The target is a single-stranded DNA-binding protein from Bacteroidales.

Target sequence: MKNSFEINGFVAATAEVRTFTNSSLAKFSIAVSREENIGDSASRVSALIGCEMWRKNGESDSFNLLVKGAHLQVSGYFQPQTWTDKNGVKHNRVVLVATEVVEIPKKEDTAKAG

Starting antibody Fv, numbered sequentially along each chain: VH: EVQLQQSGAELVKPGASVKLSCTASGFTITGVMMHWVKQRPEQGLEWIGRIVPKFGYIKYDPKFQGKATITADTSSNTAYLQLSSLTSEDTAVYYCARGYNFDYWGQGTTLTVSS VL: DIVLTQSQKFMSTSVGDRVSVTCKASQNVDAYLAWYQQKPGQSPKALIYSATSRHSGVPDRFTGSGSGTDFTLTISNVQSEDLAEYFCQQSDSLPYTFGGGTKLEIK

Co-folded model of the target and the binder:
Amino acid sequence: MKNSFEINGFVAATAEVRTFTNSSLAKFSIAVSREENIGDSASRVSALIGCEMWRKNGESDSFNLLVKGAHLQVSGYFQPQTWTDKNGVKHNRVVLVATEVVEIPKKEDTAKAG
Amino acid sequence: EVQLQQSGAELVKPGASVKLSCTASGFTITGVMMHWVKQRPEQGLEWIGRIVPKFGYIKYDPKFQGKATITADTSSNTAYLQLSSLTSEDTAVYYCARGYNFDYWGQGTTLTVSS
Amino acid sequence: DIVLTQSQKFMSTSVGDRVSVTCKASQNVDAYLAWYQQKPGQSPKALIYSATSRHSGVPDRFTGSGSGTDFTLTISNVQSEDLAEYFCQQSDSLPYTFGGGTKLEIK
Repeated sequence: MKNSFEINGFVAATAEVRTFTNSSLAKFSIAVSREENIGDSASRVSALIGCEMWRKNGESDSFNLLVKGAHLQVSGYFQPQTWTDKNGVKHNRVVLVATEVVEIPKKEDTAKAG
Repeated sequence: EVQLQQSGAELVKPGASVKLSCTASGFTITGVMMHWVKQRPEQGLEWIGRIVPKFGYIKYDPKFQGKATITADTSSNTAYLQLSSLTSEDTAVYYCARGYNFDYWGQGTTLTVSS
Repeated sequence: DIVLTQSQKFMSTSVGDRVSVTCKASQNVDAYLAWYQQKPGQSPKALIYSATSRHSGVPDRFTGSGSGTDFTLTISNVQSEDLAEYFCQQSDSLPYTFGGGTKLEIK
């Protein structure tokens, strides 16, 4: 079953990192925008997309790219999360789990091999 | 833990070519940009160019177009700078650095082009 | 090419002082301005990115300020280990360019 995302954007604030016994969690937001046509005019629509990323403690490059202003391609999958609160109400949300982040240029300078 | 280990000093004759290396440890170069920078005492720091190894995107300062060739080998986690048709103006210390914010630099490689 | 001018080529100061290193860009670079420290015999070390943000591990006595064309690196409570050359660098437009550097001497 296909379950993946790939987005390009800027890190809105340096990631919040929490360390556990065997792994670490980074939470961050990617600012994405696109030009939308509204009638005969175009306007820029922007949003913050929240992501989280897990790594084993001691893995190389363990979150160094997740700093404010970094321009990244983020890919991963959607993780459903469900729980029941103390009042018996069921909740469901979707978390974007980043499995790979790659630094990309800020401009249209994507020509290969020079 | 993050390190950029550059190849050793080079002494070469004018007209020759040289290939300098920059090997990363503590991270994989496919996740970042890799830059090359030239430093001479009187001319300061000059950006040569950069590569985005994951996608093969390469850009040069026009002053180094034709002089410098930047490549990467992702299997060895190594970036390269090749300099051709060497002259005394190419005598310098050459650095590699990672990321759009240049957060880690290699130790530098001294190239001397003997006249 | 964007020219970065550091008008002060040399500065001399004493431990405990406050010094400011200036950098002027030939055109608007917004906040895409970084500062580096290079101690004698060493490679450059990143201090400031995005004009005002300190890299991890950089003492808070180093402060970046400015936007647009006029930028300043301020070193408060100067220490003897701050003997170095300081460079600004812009990343707004290719090719990236560096300032000519400012050498800080400690009396």

All structures and outcomes here are computed predictions, and none comes from an experiment.

Problem: Is the heavy-chain Ile58→Tyr variant predicted to hold onto the target as well as before?

Solution: No, it is predicted to hold on less well, and the starting design remains the template. Ile58, in CDR-H2, rests against target Ala113. With tyrosine the complex cannot be modelled confidently, so crowding by the ring is only a guess.

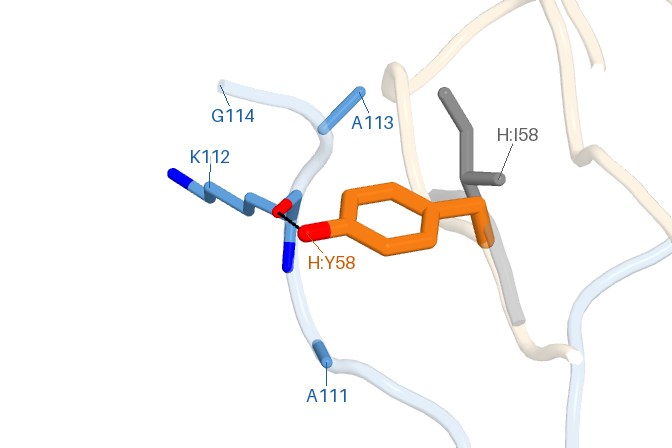
Heavy-chain Ile58→Tyr near target Ala111 to Gly114, with the old side chain gray, the new one orange and target residues blue. Each close-up shows one of several predicted models, with close polar atoms joined by dashes; the text goes by what most predictions agree on, which may be fewer bonds.

Problem: Does predicted binding get worse or better with heavy-chain Tyr57→His?

Solution: Worse, most likely, so the template stays. Tyr57, in CDR-H2, lies against target Pro105, Thr110 and Lys112. The smaller histidine may cover them less well, but this variant's placement is too uncertain to tell.

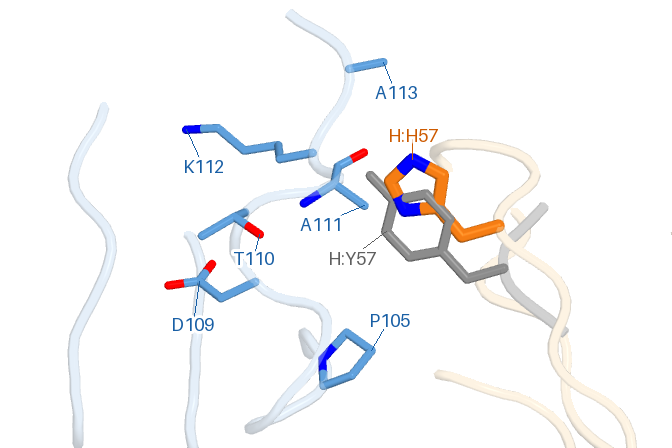
Heavy-chain Tyr57→His near target Pro105 and Asp109 to Ala113.

Problem: Does heavy-chain Gly31→Gln + light-chain Tyr32→Asp make the modelled binder stickier?

Solution: Yes, it is predicted to be stickier, and becomes the template. Position 31, in CDR-H1, keeps its backbone hydrogen bond to target Glu103. In CDR-L1, tyrosine's contact with target Lys106 gives way to a salt bridge from aspartate to target Lys107. Heavy-chain Met33 loses touch with target Ile104, and heavy-chain Arg98 with target Asp61. An acid plausibly suits the two lysines, but neither mutation can be credited alone.

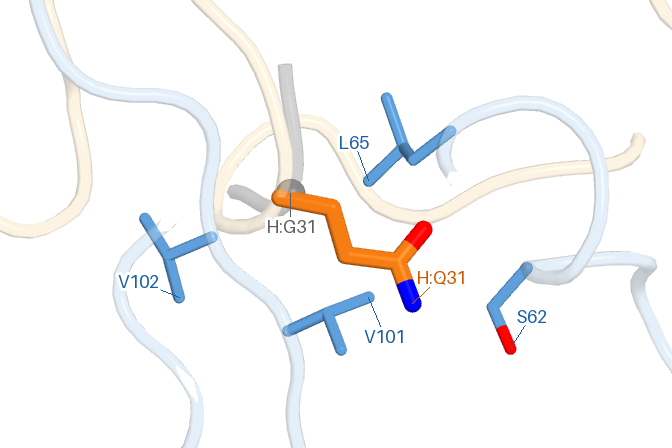
Heavy-chain Gly31→Gln near target Ser62, Leu65, Val101 and Val102.

Problem: If we introduce heavy-chain Asn101→Arg, should we expect the binder to improve?

Solution: Yes, improvement is expected, and the mutation joins the template. Asn101, in CDR-H3, has no lasting contact, whereas arginine reaches target Val67. The salt bridge from heavy-chain Arg98 to target Asp61 also returns. The longer side chain probably helps by spanning a gap.

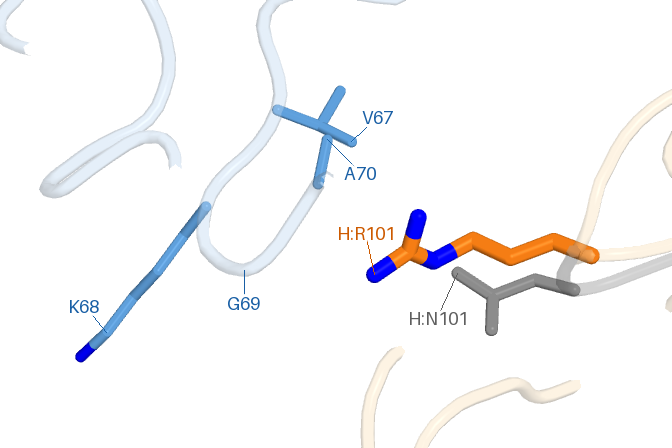
Heavy-chain Asn101→Arg near target Val67 to Ala70.

Problem: Does the heavy-chain Met33→Tyr + light-chain Tyr96→Arg variant lose predicted affinity?

Solution: Yes, much predicted affinity is lost, and the template stays. Met33, in CDR-H1, touches target Glu103 and Pro105, and its backbone bonds to Glu103. Tyrosine loses that bond but adds others to target Ile104, Lys106 and Asp109. In CDR-L3, Tyr96 grazes target Asp109, while arginine holds nothing steadily. Either mutation could be responsible, and the added bonds do not compensate.

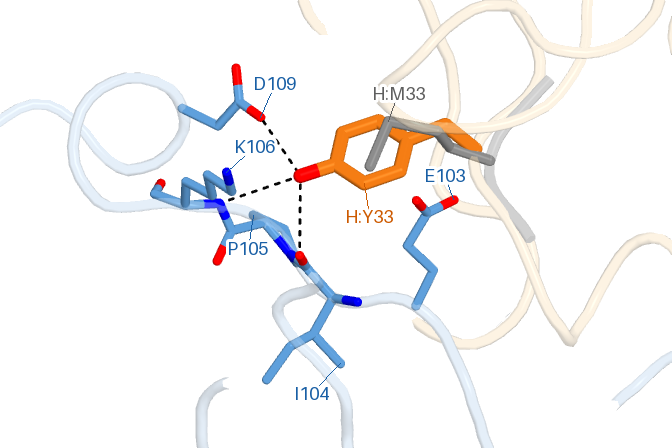
Heavy-chain Met33→Tyr near target Glu103 to Lys106 and Asp109.

Problem: Does the heavy-chain Arg98→Pro variant hold on as well as the template in the model?

Solution: No, its predicted hold is weaker, and it is dropped. Proline removes the salt bridge between this CDR-H3 position and target Asp61, and heavy-chain Val32 leaves target Leu65. Heavy-chain Tyr100 gains contacts with target Val67 and Ala70, but these apparently cannot replace the charge pair.

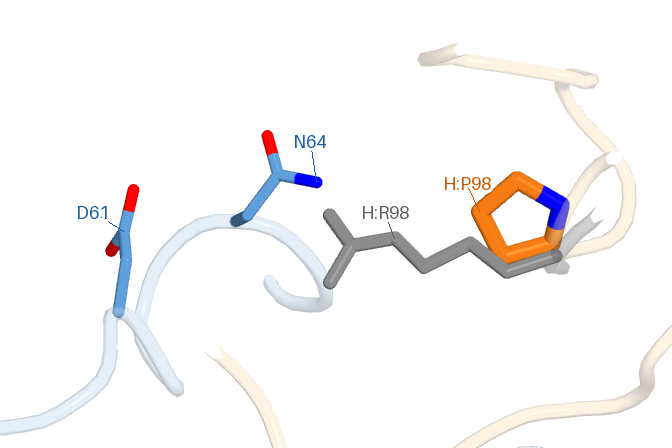
Heavy-chain Arg98→Pro near target Asp61 and Asn64.

Problem: Is binding expected to get worse or better with heavy-chain Gln31→Pro + light-chain Asp32→Tyr?

Solution: Worse, most likely, so Gln31 and Asp32 stay. Proline keeps the backbone bond to target Glu103 and adds contact with target Leu65 and Val102. The restored tyrosine gives up aspartate's salt bridge, which in this template runs to target Lys106. That loss may matter, although proline's stiffness could too.

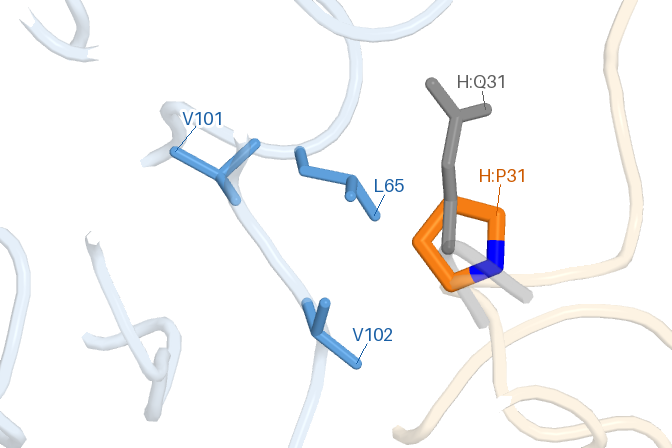
Heavy-chain Gln31→Pro near target Leu65, Val101 and Val102.

Problem: Does light-chain Leu94→Ile make the binder stickier in the prediction?

Solution: No, it is predicted to be about equally sticky, and the template stays. Leu94, in CDR-L3, touches target Asp109, and isoleucine does not do so reliably. A hydrocarbon against an acid probably contributes little.

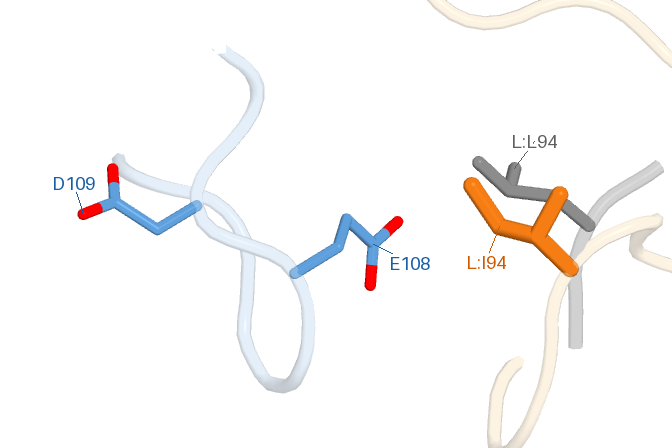
Light-chain Leu94→Ile near target Glu108 and Asp109.

Problem: If we introduce heavy-chain Val32→Tyr, should we expect improvement?

Solution: Yes, improvement is expected, and this variant becomes the template. Val32, in CDR-H1, touches only target Leu65. Tyrosine keeps that contact and adds hydrogen bonds to target Asp61 and Asn64. A ring tipped with a hydroxyl seems well suited to this partly oily, partly polar loop.

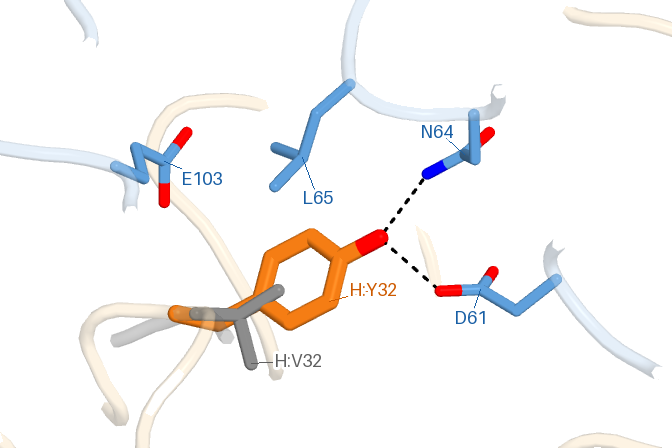
Heavy-chain Val32→Tyr near target Asp61, Asn64, Leu65 and Glu103.

Problem: Does the light-chain Asp92→Glu variant lose predicted affinity?

Solution: No, predicted affinity is preserved, and the template is unchanged. Asp92, in CDR-L3, only brushes target Lys107, and glutamate finds no stable partner. Keeping the charge at so marginal a site appears to change little.

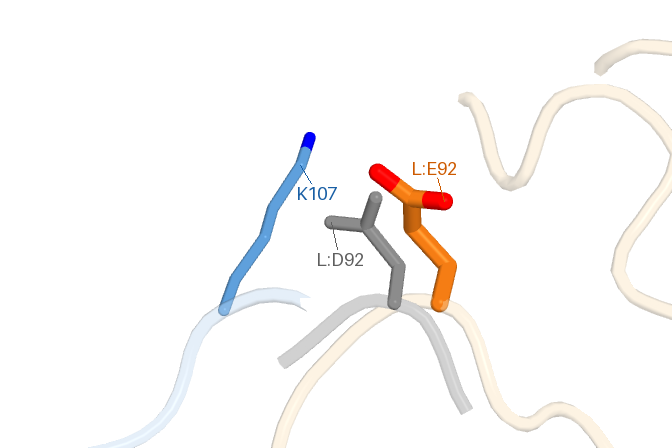
Light-chain Asp92→Glu near target Lys107.

Problem: Is the heavy-chain Val52→Asn + Phe55→Leu variant predicted to hold on as well as before?

Solution: No, its predicted hold is far weaker, and it is set aside. In CDR-H2, position 52 trades contact with target Pro105 for a hydrogen bond to the backbone of target Glu103. Leu55 still touches target Ile104 but loses phenylalanine's contact with target Gln73. Heavy-chain Tyr32 and Asp103 also lose their bonds to target Asn64. Reduced nonpolar coverage is a plausible cause, though the two mutations cannot be separated.

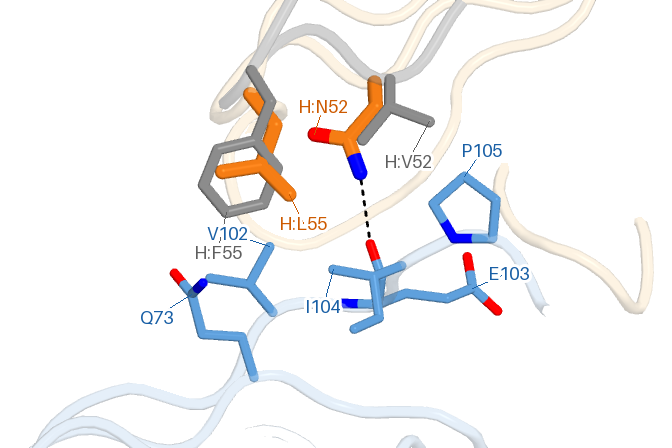
Heavy-chain Val52→Asn + Phe55→Leu near target Gln73 and Val102 to Pro105.

Problem: Does predicted binding get worse or better with heavy-chain Arg98→Asn?

Solution: Much worse, most likely, so Arg98 stays. Short, neutral asparagine loses the salt bridge to target Asp61 and makes no lasting contact instead. Since proline also fares poorly here, arginine's reach and charge probably matter.

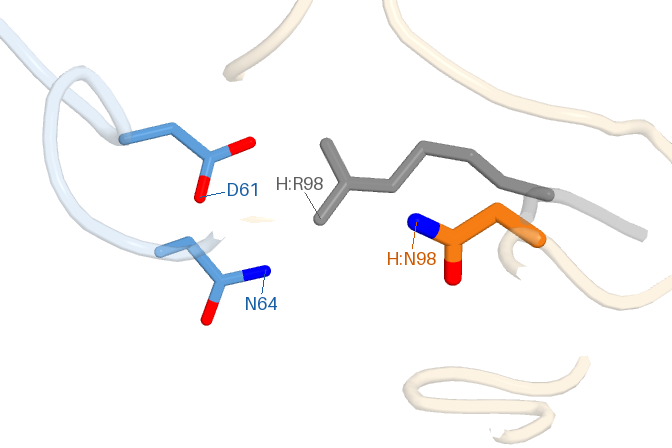
Heavy-chain Arg98→Asn near target Asp61 and Asn64.

Problem: Does heavy-chain Asp103→Ser + light-chain Asp92→Glu make the modelled binder stickier?

Solution: No, it is predicted to be less sticky, and the template stays. Serine loses the hydrogen bond from this CDR-H3 position to target Asn64, and heavy-chain Tyr32 and Arg101 lose theirs too. The backbone of Glu92 gains a bond to target Lys106. Because Asp92→Glu alone makes little difference, the serine is the likelier cause.

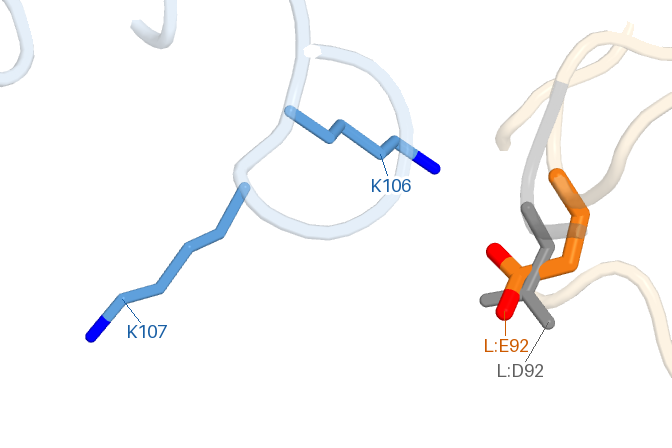
Light-chain Asp92→Glu near target Lys106 and Lys107.

Problem: If we introduce heavy-chain Met33→Trp, should we expect the binder to improve?

Solution: No, expect a large decline, so Met33 stays. Tryptophan still touches target Glu103 and Pro105 and adds target Ile104. However, heavy-chain Tyr32 and Arg101 release target Asn64, and heavy-chain Tyr100 leaves target Lys106. Taken with the tyrosine variant, this suggests that a bulky ring here disturbs the wider fit.

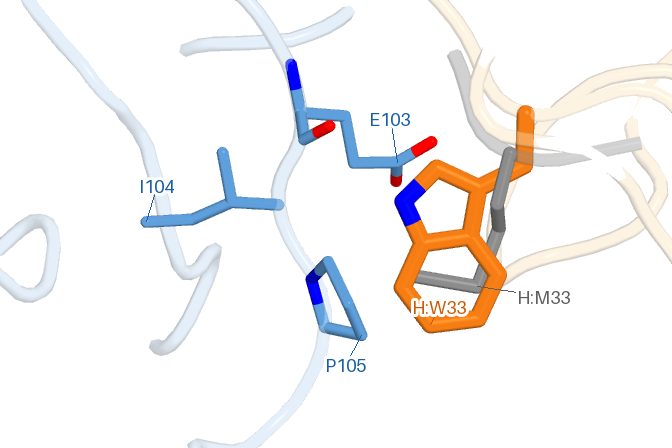
Heavy-chain Met33→Trp near target Glu103, Ile104 and Pro105.

Problem: Does the heavy-chain Phe27→Leu + Gly56→Tyr variant lose predicted affinity?

Solution: Yes, predicted affinity is lost, and the template stays. Phe27, in CDR-H1, rests against target Asp61, which leucine only grazes. Gly56, in CDR-H2, skims target Ala111 to Ala113, and tyrosine skims only target Lys112. Losing either the ring or glycine's flexibility could explain the decline.

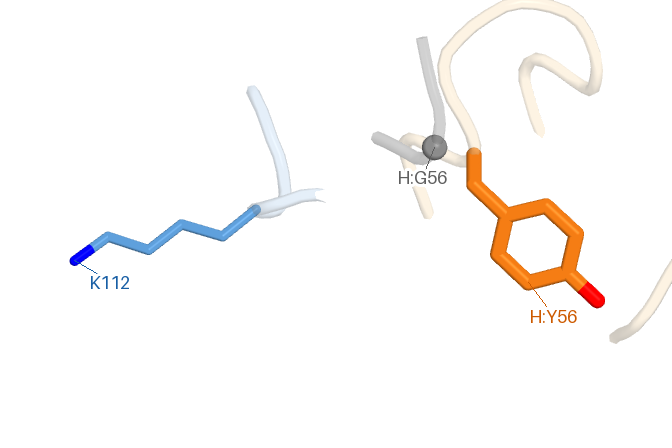
Heavy-chain Gly56→Tyr near target Lys112.

Problem: In the model, does the heavy-chain Phe55→Tyr + light-chain Asp92→Ser variant hold on as well as before?

Solution: No, it is predicted to hold on less well, and is dropped. Tyrosine hydrogen-bonds to target Gln73 but gives up phenylalanine's close fit against that residue and target Ile104. Serine removes an acid that lightly touches target Lys107. The lost nonpolar contact may outweigh the new bond, but neither mutation is tested alone.

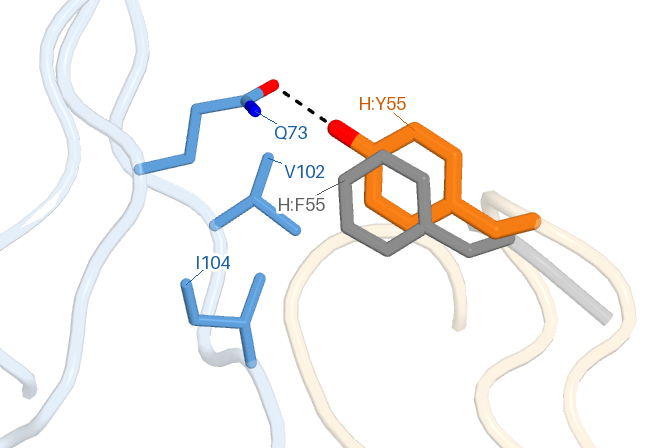
Heavy-chain Phe55→Tyr near target Gln73, Val102 and Ile104.

Problem: Is binding expected to get worse or better with heavy-chain Lys54→Gly?

Solution: Much worse, most likely, and the template stays. Lys54, in CDR-H2, forms a salt bridge with target Glu100 and lies along target Val102. Glycine does neither, so both the charged tip and the hydrocarbon stem may be valuable.

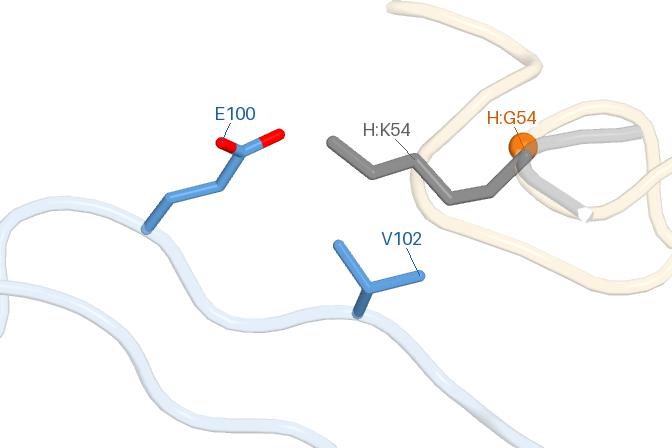
Heavy-chain Lys54→Gly near target Glu100 and Val102.

The best design carries heavy-chain Gly31→Gln + Val32→Tyr + Asn101→Arg and light-chain Tyr32→Asp. It is predicted to bind far better than the start, with a confidently modelled interface.

Final sequence: VH: EVQLQQSGAELVKPGASVKLSCTASGFTITQYMMHWVKQRPEQGLEWIGRIVPKFGYIKYDPKFQGKATITADTSSNTAYLQLSSLTSEDTAVYYCARGYRFDYWGQGTTLTVSS VL: DIVLTQSQKFMSTSVGDRVSVTCKASQNVDADLAWYQQKPGQSPKALIYSATSRHSGVPDRFTGSGSGTDFTLTISNVQSEDLAEYFCQQSDSLPYTFGGGTKLEIK

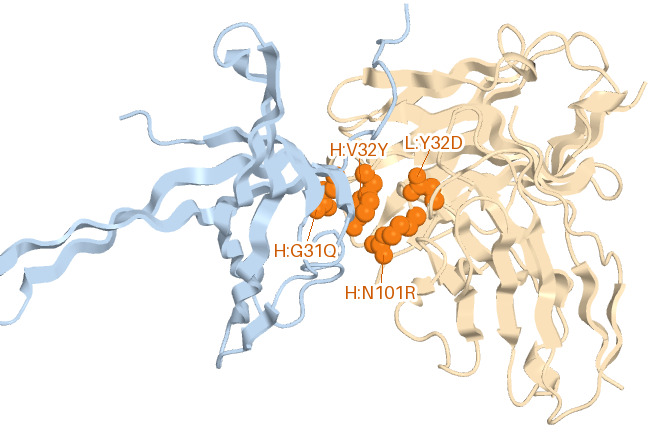
The whole final complex, with the target pale blue, the binder pale orange and side chains that differ from the start as orange spheres.

The predictions favor a binder that grips two regions of this target, mainly through the heavy chain. At the target's loop around Asp61 and Asn64, they favor heavy-chain Arg98 for a salt bridge, and Tyr32, Arg101 and probably Asp103 for hydrogen bonds. The Tyr32 ring also covers target Leu65.

Along the target's strand and tail from Glu100 onward, they favor heavy-chain Lys54 opposite the glutamate, with the backbones of heavy-chain positions 31, 33 and 100 bonded to target Glu103. Flexible Met33 and, less certainly, nonpolar Val52 and Phe55 of the heavy chain suit the surface around target Ile104 and Pro105. Heavy-chain Tyr57 and Ile58 are best kept along the tail. Light-chain Asp32 may help near the target's lysines, though it has no steady contact in the final model, and light-chain positions 92 and 94 tolerate conservative swaps.

The predictions argue against removing the positive charge at heavy-chain 54 or 98, placing a bulky ring at heavy-chain 33, or accepting a new hydrogen bond at the cost of the surrounding fit.